Fitting a small helical binder to a Sel1 repeat protein

How do you cover a greasy patch that sits among charges? That is the problem posed by this site on a Sel1 repeat family protein from Burkholderiaceae. Its helices display valine, isoleucine and aromatic side chains alongside serines, acids and a lysine. A binder has to shield the oily groups from water while offering partners to any polar groups it buries.

The target sequence: MPSRLTGKYFVNGLETPEKDAASRWFDYAQAQGIDVSRAISLWEDAALPDGDQGRAAVGQAGIRIELPDP

The starting design, a 79-residue minibinder: PRKLLNQIEIVIRALRKKMTARWLERFAEAVKRPGGAGEAERIVVEEIERNPDDAPPLVLLLLKLIRQYIEAIERARRN

Computed backbone of the complex, before any changes:
Amino acid sequence: MPSRLTGKYFVNGLETPEKDAASRWFDYAQAQGIDVSRAISLWEDAALPDGDQGRAAVGQAGIRIELPDP
Amino acid sequence: PRKLLNQIEIVIRALRKKMTARWLERFAEAVKRPGGAGEAERIVVEEIERNPDDAPPLVLLLLKLIRQYIEAIERARRN
Repeated sequence: MPSRLTGKYFVNGLETPEKDAASRWFDYAQAQGIDVSRAISLWEDAALPDGDQGRAAVGQAGIRIELPDP
Repeated sequence: PRKLLNQIEIVIRALRKKMTARWLERFAEAVKRPGGAGEAERIVVEEIERNPDDAPPLVLLLLKLIRQYIEAIERARRN
């Protein structure tokens, strides 16, 4: 089973490969002084069906994650 | 440089939860060795170059951090 949910990633409304969205998140988190352990947890949480905290956090960096349909 | 090394170790632990990989253990050993940061960077670059389009986000984060660590060491030596 993959460690992350397959989905679509958007940066400021533009569909973006996951790797580029992830790089943007970690750059943003580092600039904000967010602990790297916390930044990883939020990124992984954002891909979960009940990952509202992670999605809210990455949203501050302009990232929206569209989960696949149930 | 100690802060960055701690961050690198955190990413290594997160990666170990997702994979069992000889390159990752080689990276972990190299980064702890005095003067081994350059070798560590080469190890992770080589791993990324094997499948650049499929590089996992945490592996890319590891590359970013090792490069910052190298810069921090070099900056400290100029003093």

Every structure here is predicted and every binding outcome is inferred from those predictions, with nothing measured. Each mutant changes one binder residue in the working design, meaning the best design so far, and is judged against it.

Q: Leucine 65 to methionine changes a residue on the binder's fourth helix that grazes target Gln30. What is the verdict?

A: Neutral; predicted binding is flat. Methionine brushes target Val36 instead, and binder Lys64 moves its hydrogen bond from target Ser23 to Gln30. This looks like an even trade.

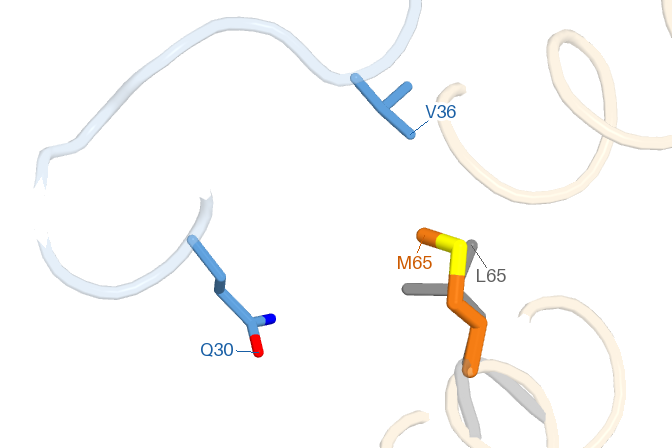
Leucine 65 to methionine, with the old side chain in gray, the new one in orange, and target Gln30 and Val36 in blue. The close-ups each come from a single predicted structure, whose polar contacts are dashed; the text goes by what most predictions agree on, which may be fewer bonds.

Q: Ala14, on the binder's first helix, just reaches target Ile40. True or false: alanine 14 to histidine strengthens binding.

A: False; modelled binding is essentially unchanged. The ring does settle against Ile40, but that extra packing is apparently not enough to matter.

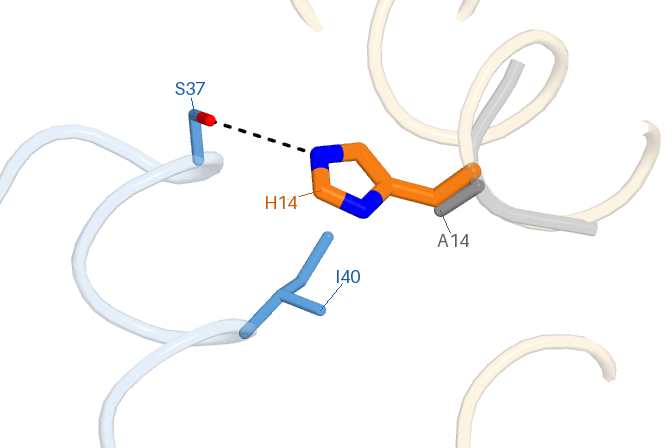
Alanine 14 to histidine, with target Ser37 and Ile40.

Q: Binder Val11, also on the first helix, lightly contacts target Val36 and Ile40. Does valine 11 to isoleucine raise, lower or preserve binding?

A: It lowers predicted binding sharply, and the binder can no longer be placed reliably on the target. There may be no room for another carbon, although the light contacts do not explain so large a loss.

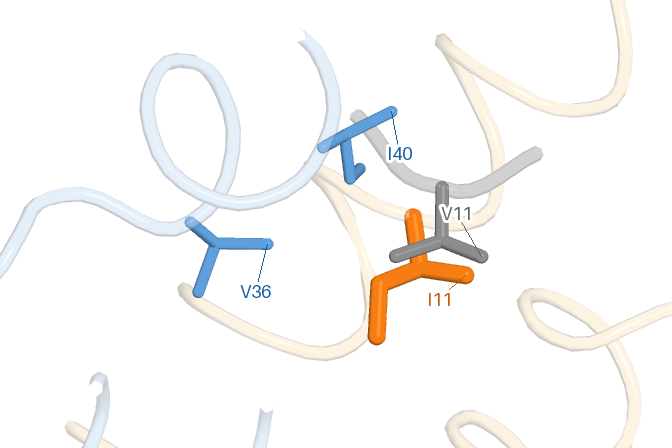
Valine 11 to isoleucine, with target Val36 and Ile40.

Q: Asp53, in a binder loop, forms a salt bridge with target Lys19. Does aspartate 53 to glycine loosen the binder's hold?

A: Yes, the predicted hold is reduced. Glycine only skims Lys19. Losing the charge pair may contribute, and glycine may also make the loop floppier.

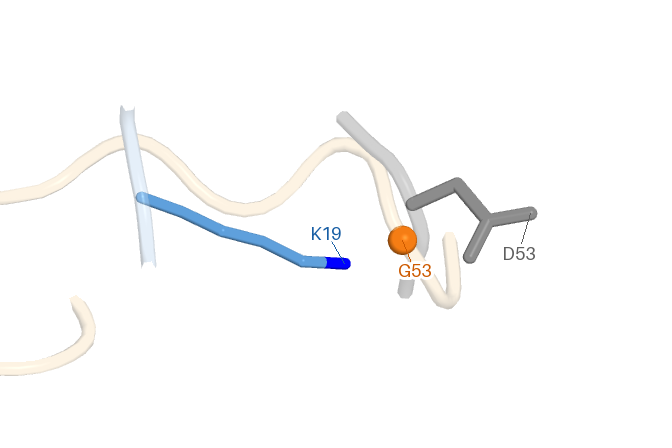
Aspartate 53 to glycine, with target Lys19.

Q: Binder Leu60, on the fourth helix, rests against target Lys19. Is leucine 60 to glutamate better, worse or equivalent?

A: Equivalent, by prediction. Glutamate still lies against Lys19, while binder Asp53 loses its salt bridge to that lysine. The bridge therefore seems dispensable, at least with another acid nearby.

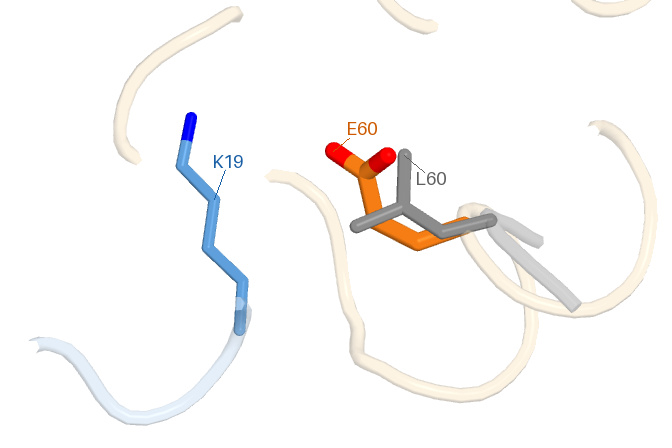
Leucine 60 to glutamate, with target Lys19.

Q: Does leucine 60 to alanine, at that same contact with target Lys19, tend to improve or spoil binding?

A: It is predicted to spoil it. Alanine makes no lasting target contact, and binder Asp53 again loses its bridge. Since the glutamate mutant tolerates that loss, the short side chain is the likelier problem.

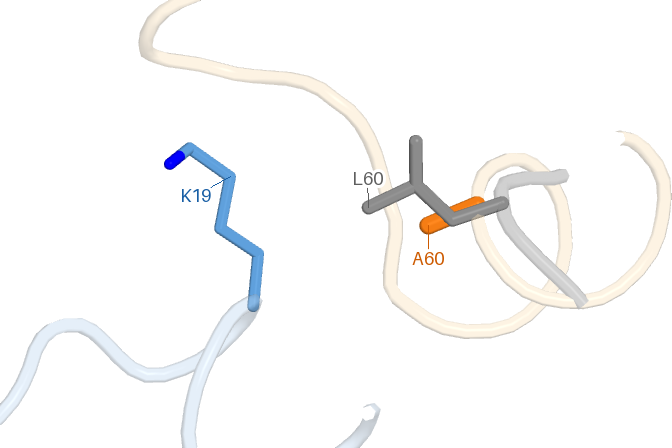
Leucine 60 to alanine, with target Lys19.

Q: Glu46, on the binder's third helix, has no consistent contact with the target. What verdict would you give glutamate 46 to arginine?

A: Neutral; computed binding stays about level. Arginine finds no target partner either, so the reversed charge is probably too distant to count.

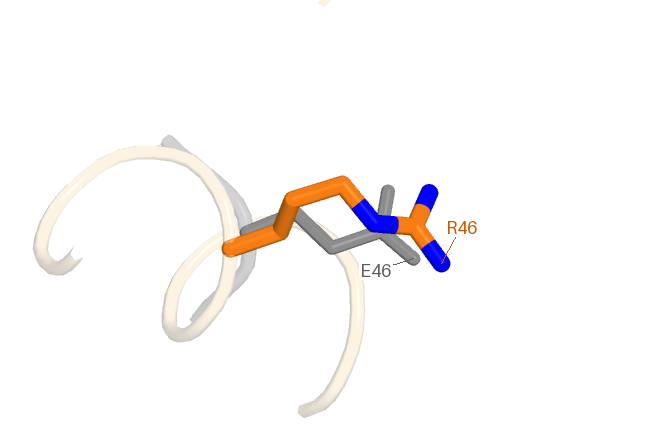
Glutamate 46 to arginine, with no target residue close enough to draw.

Q: Binder Leu58, on the fourth helix, leans on target Ile40. True or false: leucine 58 to asparagine strengthens binding.

A: False; predicted binding gets weaker. Asparagine only grazes target Phe26, Ile40 and Glu44, though binder Lys64 gains packing against target Ser23. A polar amide is probably a poor cover for this oily patch.

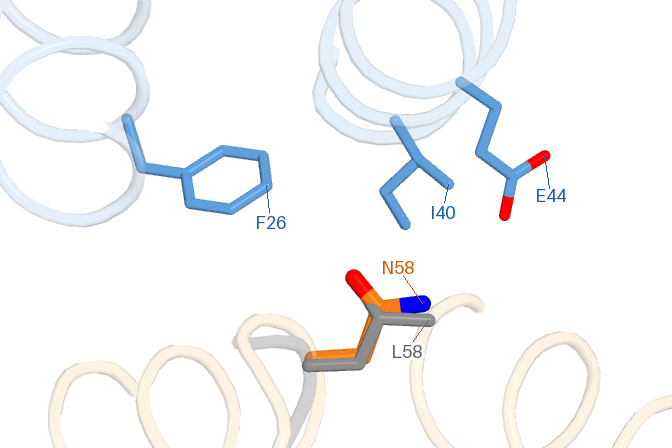
Leucine 58 to asparagine, with target Phe26, Ile40 and Glu44.

Q: Binder Ile10, on the first helix, sits against target Val36 and Ser37. Does isoleucine 10 to tryptophan raise, lower or preserve binding?

A: It lowers modelled binding greatly, leaving no trustworthy bound arrangement. The bulky double ring likely cannot fit between the helices.

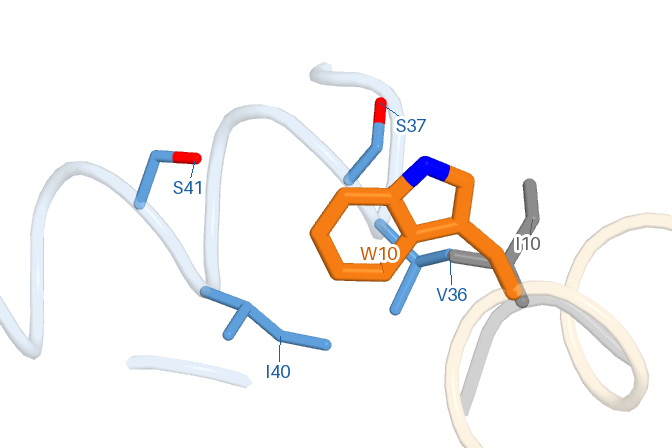
Isoleucine 10 to tryptophan, with target Val36, Ser37, Ile40 and Ser41.

Q: Binder Gln68, on the fourth helix, hydrogen bonds to target Gln30. Does glutamine 68 to serine reduce the hold?

A: Yes, the hold is expected to weaken. Serine keeps no stable contact with the target. It is polar, but presumably too short to reach Gln30.

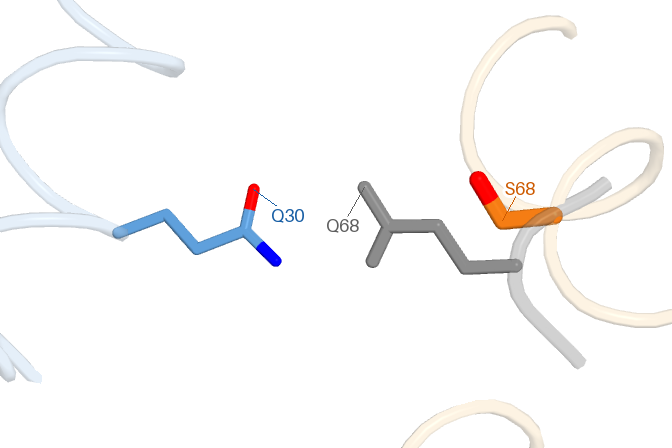
Glutamine 68 to serine, with target Gln30.

Q: Glutamine 68 to methionine replaces the same partner of target Gln30. Better binder, worse binder or equivalent?

A: A worse binder, as modelled. Methionine packs against Gln30 without the hydrogen bond, and binder Lys64 loses its bond to target Ser23. Together, the two mutants suggest that this position needs both reach and polarity.

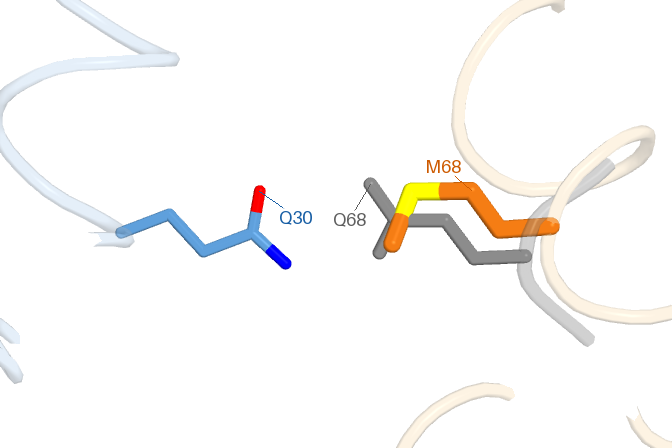
Glutamine 68 to methionine, with target Gln30.

Q: The working design is still the starting sequence, with binder Ala14 just reaching target Ile40. Does alanine 14 to arginine improve or spoil binding?

A: It is predicted to improve it, and Arg14 joins the working design. On the target, arginine lies against Ile40, hydrogen bonds to Ser41 and to both the side chain and backbone of Ser37, and forms a salt bridge with Glu44. Histidine also packs here without benefit, so the gain probably comes from the polar contacts of arginine's charged tip.

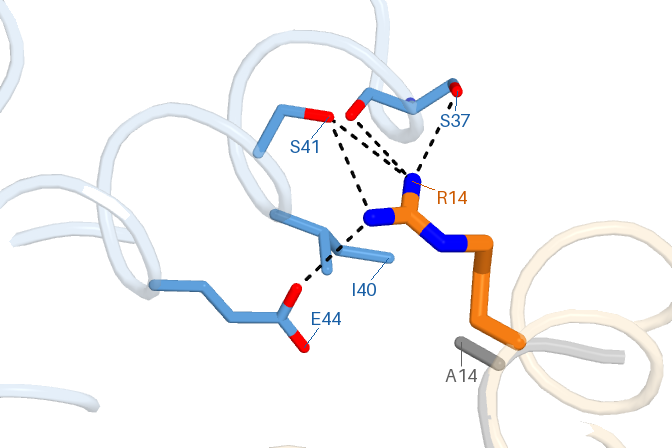
Alanine 14 to arginine, with target Ser37, Ile40, Ser41 and Glu44.

Q: Binder Lys64, on the fourth helix, hydrogen bonds to target Ser23 and forms a salt bridge with target Asp27. What is the verdict on lysine 64 to histidine?

A: Strongly unfavourable; predicted binding falls steeply, and no convincing complex emerges. Histidine is shorter and mostly uncharged, so it probably cannot replace the pairing with Asp27.

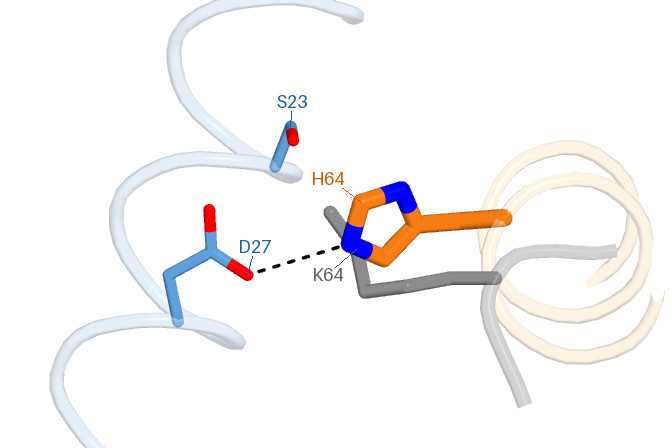
Lysine 64 to histidine, with target Ser23 and Asp27.

Q: Binder Leu60 still rests against target Lys19. True or false: leucine 60 to methionine strengthens binding.

A: True, predicted binding improves, and Met60 is carried forward with Arg14. Methionine only brushes target Lys19 and Ser23. Meanwhile, binder Pro57 gains packing against target Trp43, and binder Lys64 switches its hydrogen bond from target Ser23 to Gln30. The flexible side chain may let the helix settle better, but the contacts offer no clear explanation.

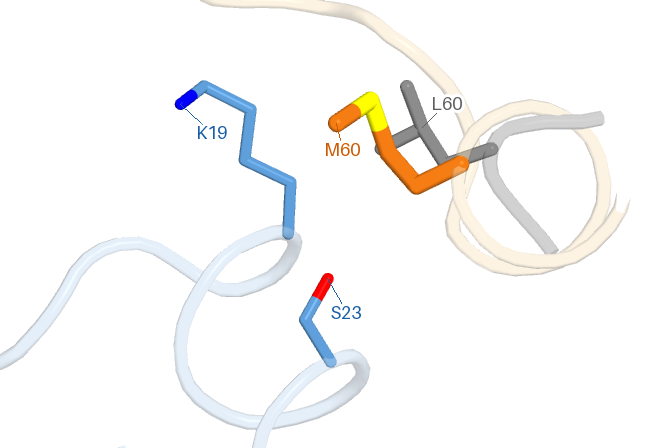
Leucine 60 to methionine, with target Lys19 and Ser23.

Q: Isoleucine 10 to threonine alters the side chain that sits against target Val36 and Ser37. Does it raise, lower or preserve binding?

A: It preserves computed binding. Threonine keeps both contacts, probably because it branches close to the backbone as isoleucine does. Binder Pro57 loses its packing with target Trp43 at no evident cost.

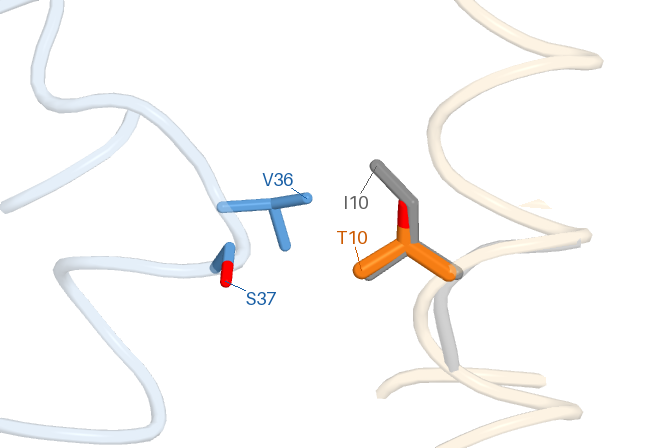
Isoleucine 10 to threonine, with target Val36 and Ser37.

Q: Glu29, on the binder's second helix, has no regular target partner. Does glutamate 29 to arginine reduce the hold?

A: No, the predicted hold is about the same, presumably because arginine also stays clear of the target. The packing of binder Pro57 against target Trp43 again disappears without apparent harm.

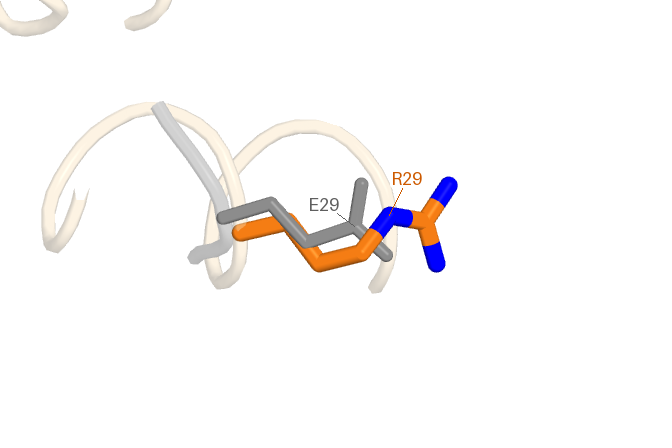
Glutamate 29 to arginine, with no target residue close enough to draw.

Q: The working design retains Ile10 against target Val36 and Ser37. Is isoleucine 10 to serine better, worse or equivalent?

A: Worse, by prediction. Serine only skims those two residues, binder Arg14 loses its hydrogen bond to the side chain of target Ser37, and binder Pro57 loses its packing with target Trp43. Since threonine is tolerated, too little bulk is a likelier cause than the hydroxyl.

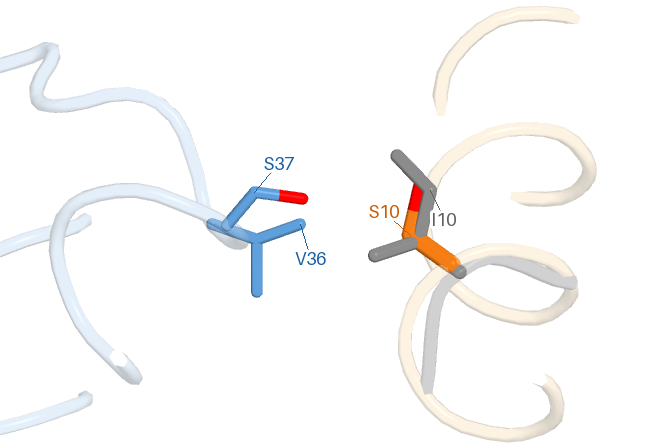
Isoleucine 10 to serine, with target Val36 and Ser37.

The best design overall carries two mutations, alanine 14 to arginine and leucine 60 to methionine. It is predicted to bind far better than the start, and its interface is modelled with confidence.

Its sequence: PRKLLNQIEIVIRRLRKKMTARWLERFAEAVKRPGGAGEAERIVVEEIERNPDDAPPLVMLLLKLIRQYIEAIERARRN

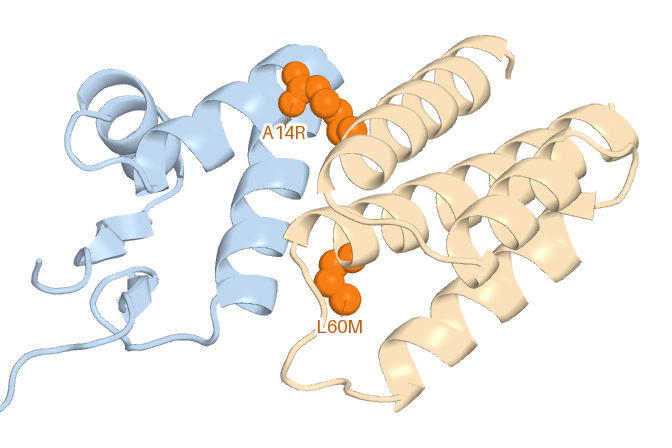
The final complex, with the target in pale blue, the binder in pale orange, and the changed binder side chains, Arg14 and Met60, as orange spheres.

What does this target want from a binder? The predictions favor two helices that cover its oily residues and meet the polar ones with long side chains. On the binder's first helix, Gln7 and a medium, branched residue at position 10 cover target Val36. Binder Arg14 reaches across target Ile40 to Ser37, Ser41 and Glu44, and binder Lys18 also pairs with that glutamate.

On the binder's fourth helix, Pro57 meets target Glu18 and Ala22, while binder Leu58 and Leu61 together cover target Phe26 and Ile40. Methionine fares best of the residues tried at binder position 60. The predictions also favor a long, positive side chain at 64 for target Asp27 and a long, hydrogen-bonding one at 68 for target Gln30.

The largest predicted losses warn against crowding binder positions 10 and 11 or trading Lys64 for histidine. The models also disfavor serine at 10, glycine at 53, asparagine at 58, alanine at 60, and a short or nonpolar residue at 68. Reversing charges away from the interface brings no predicted benefit.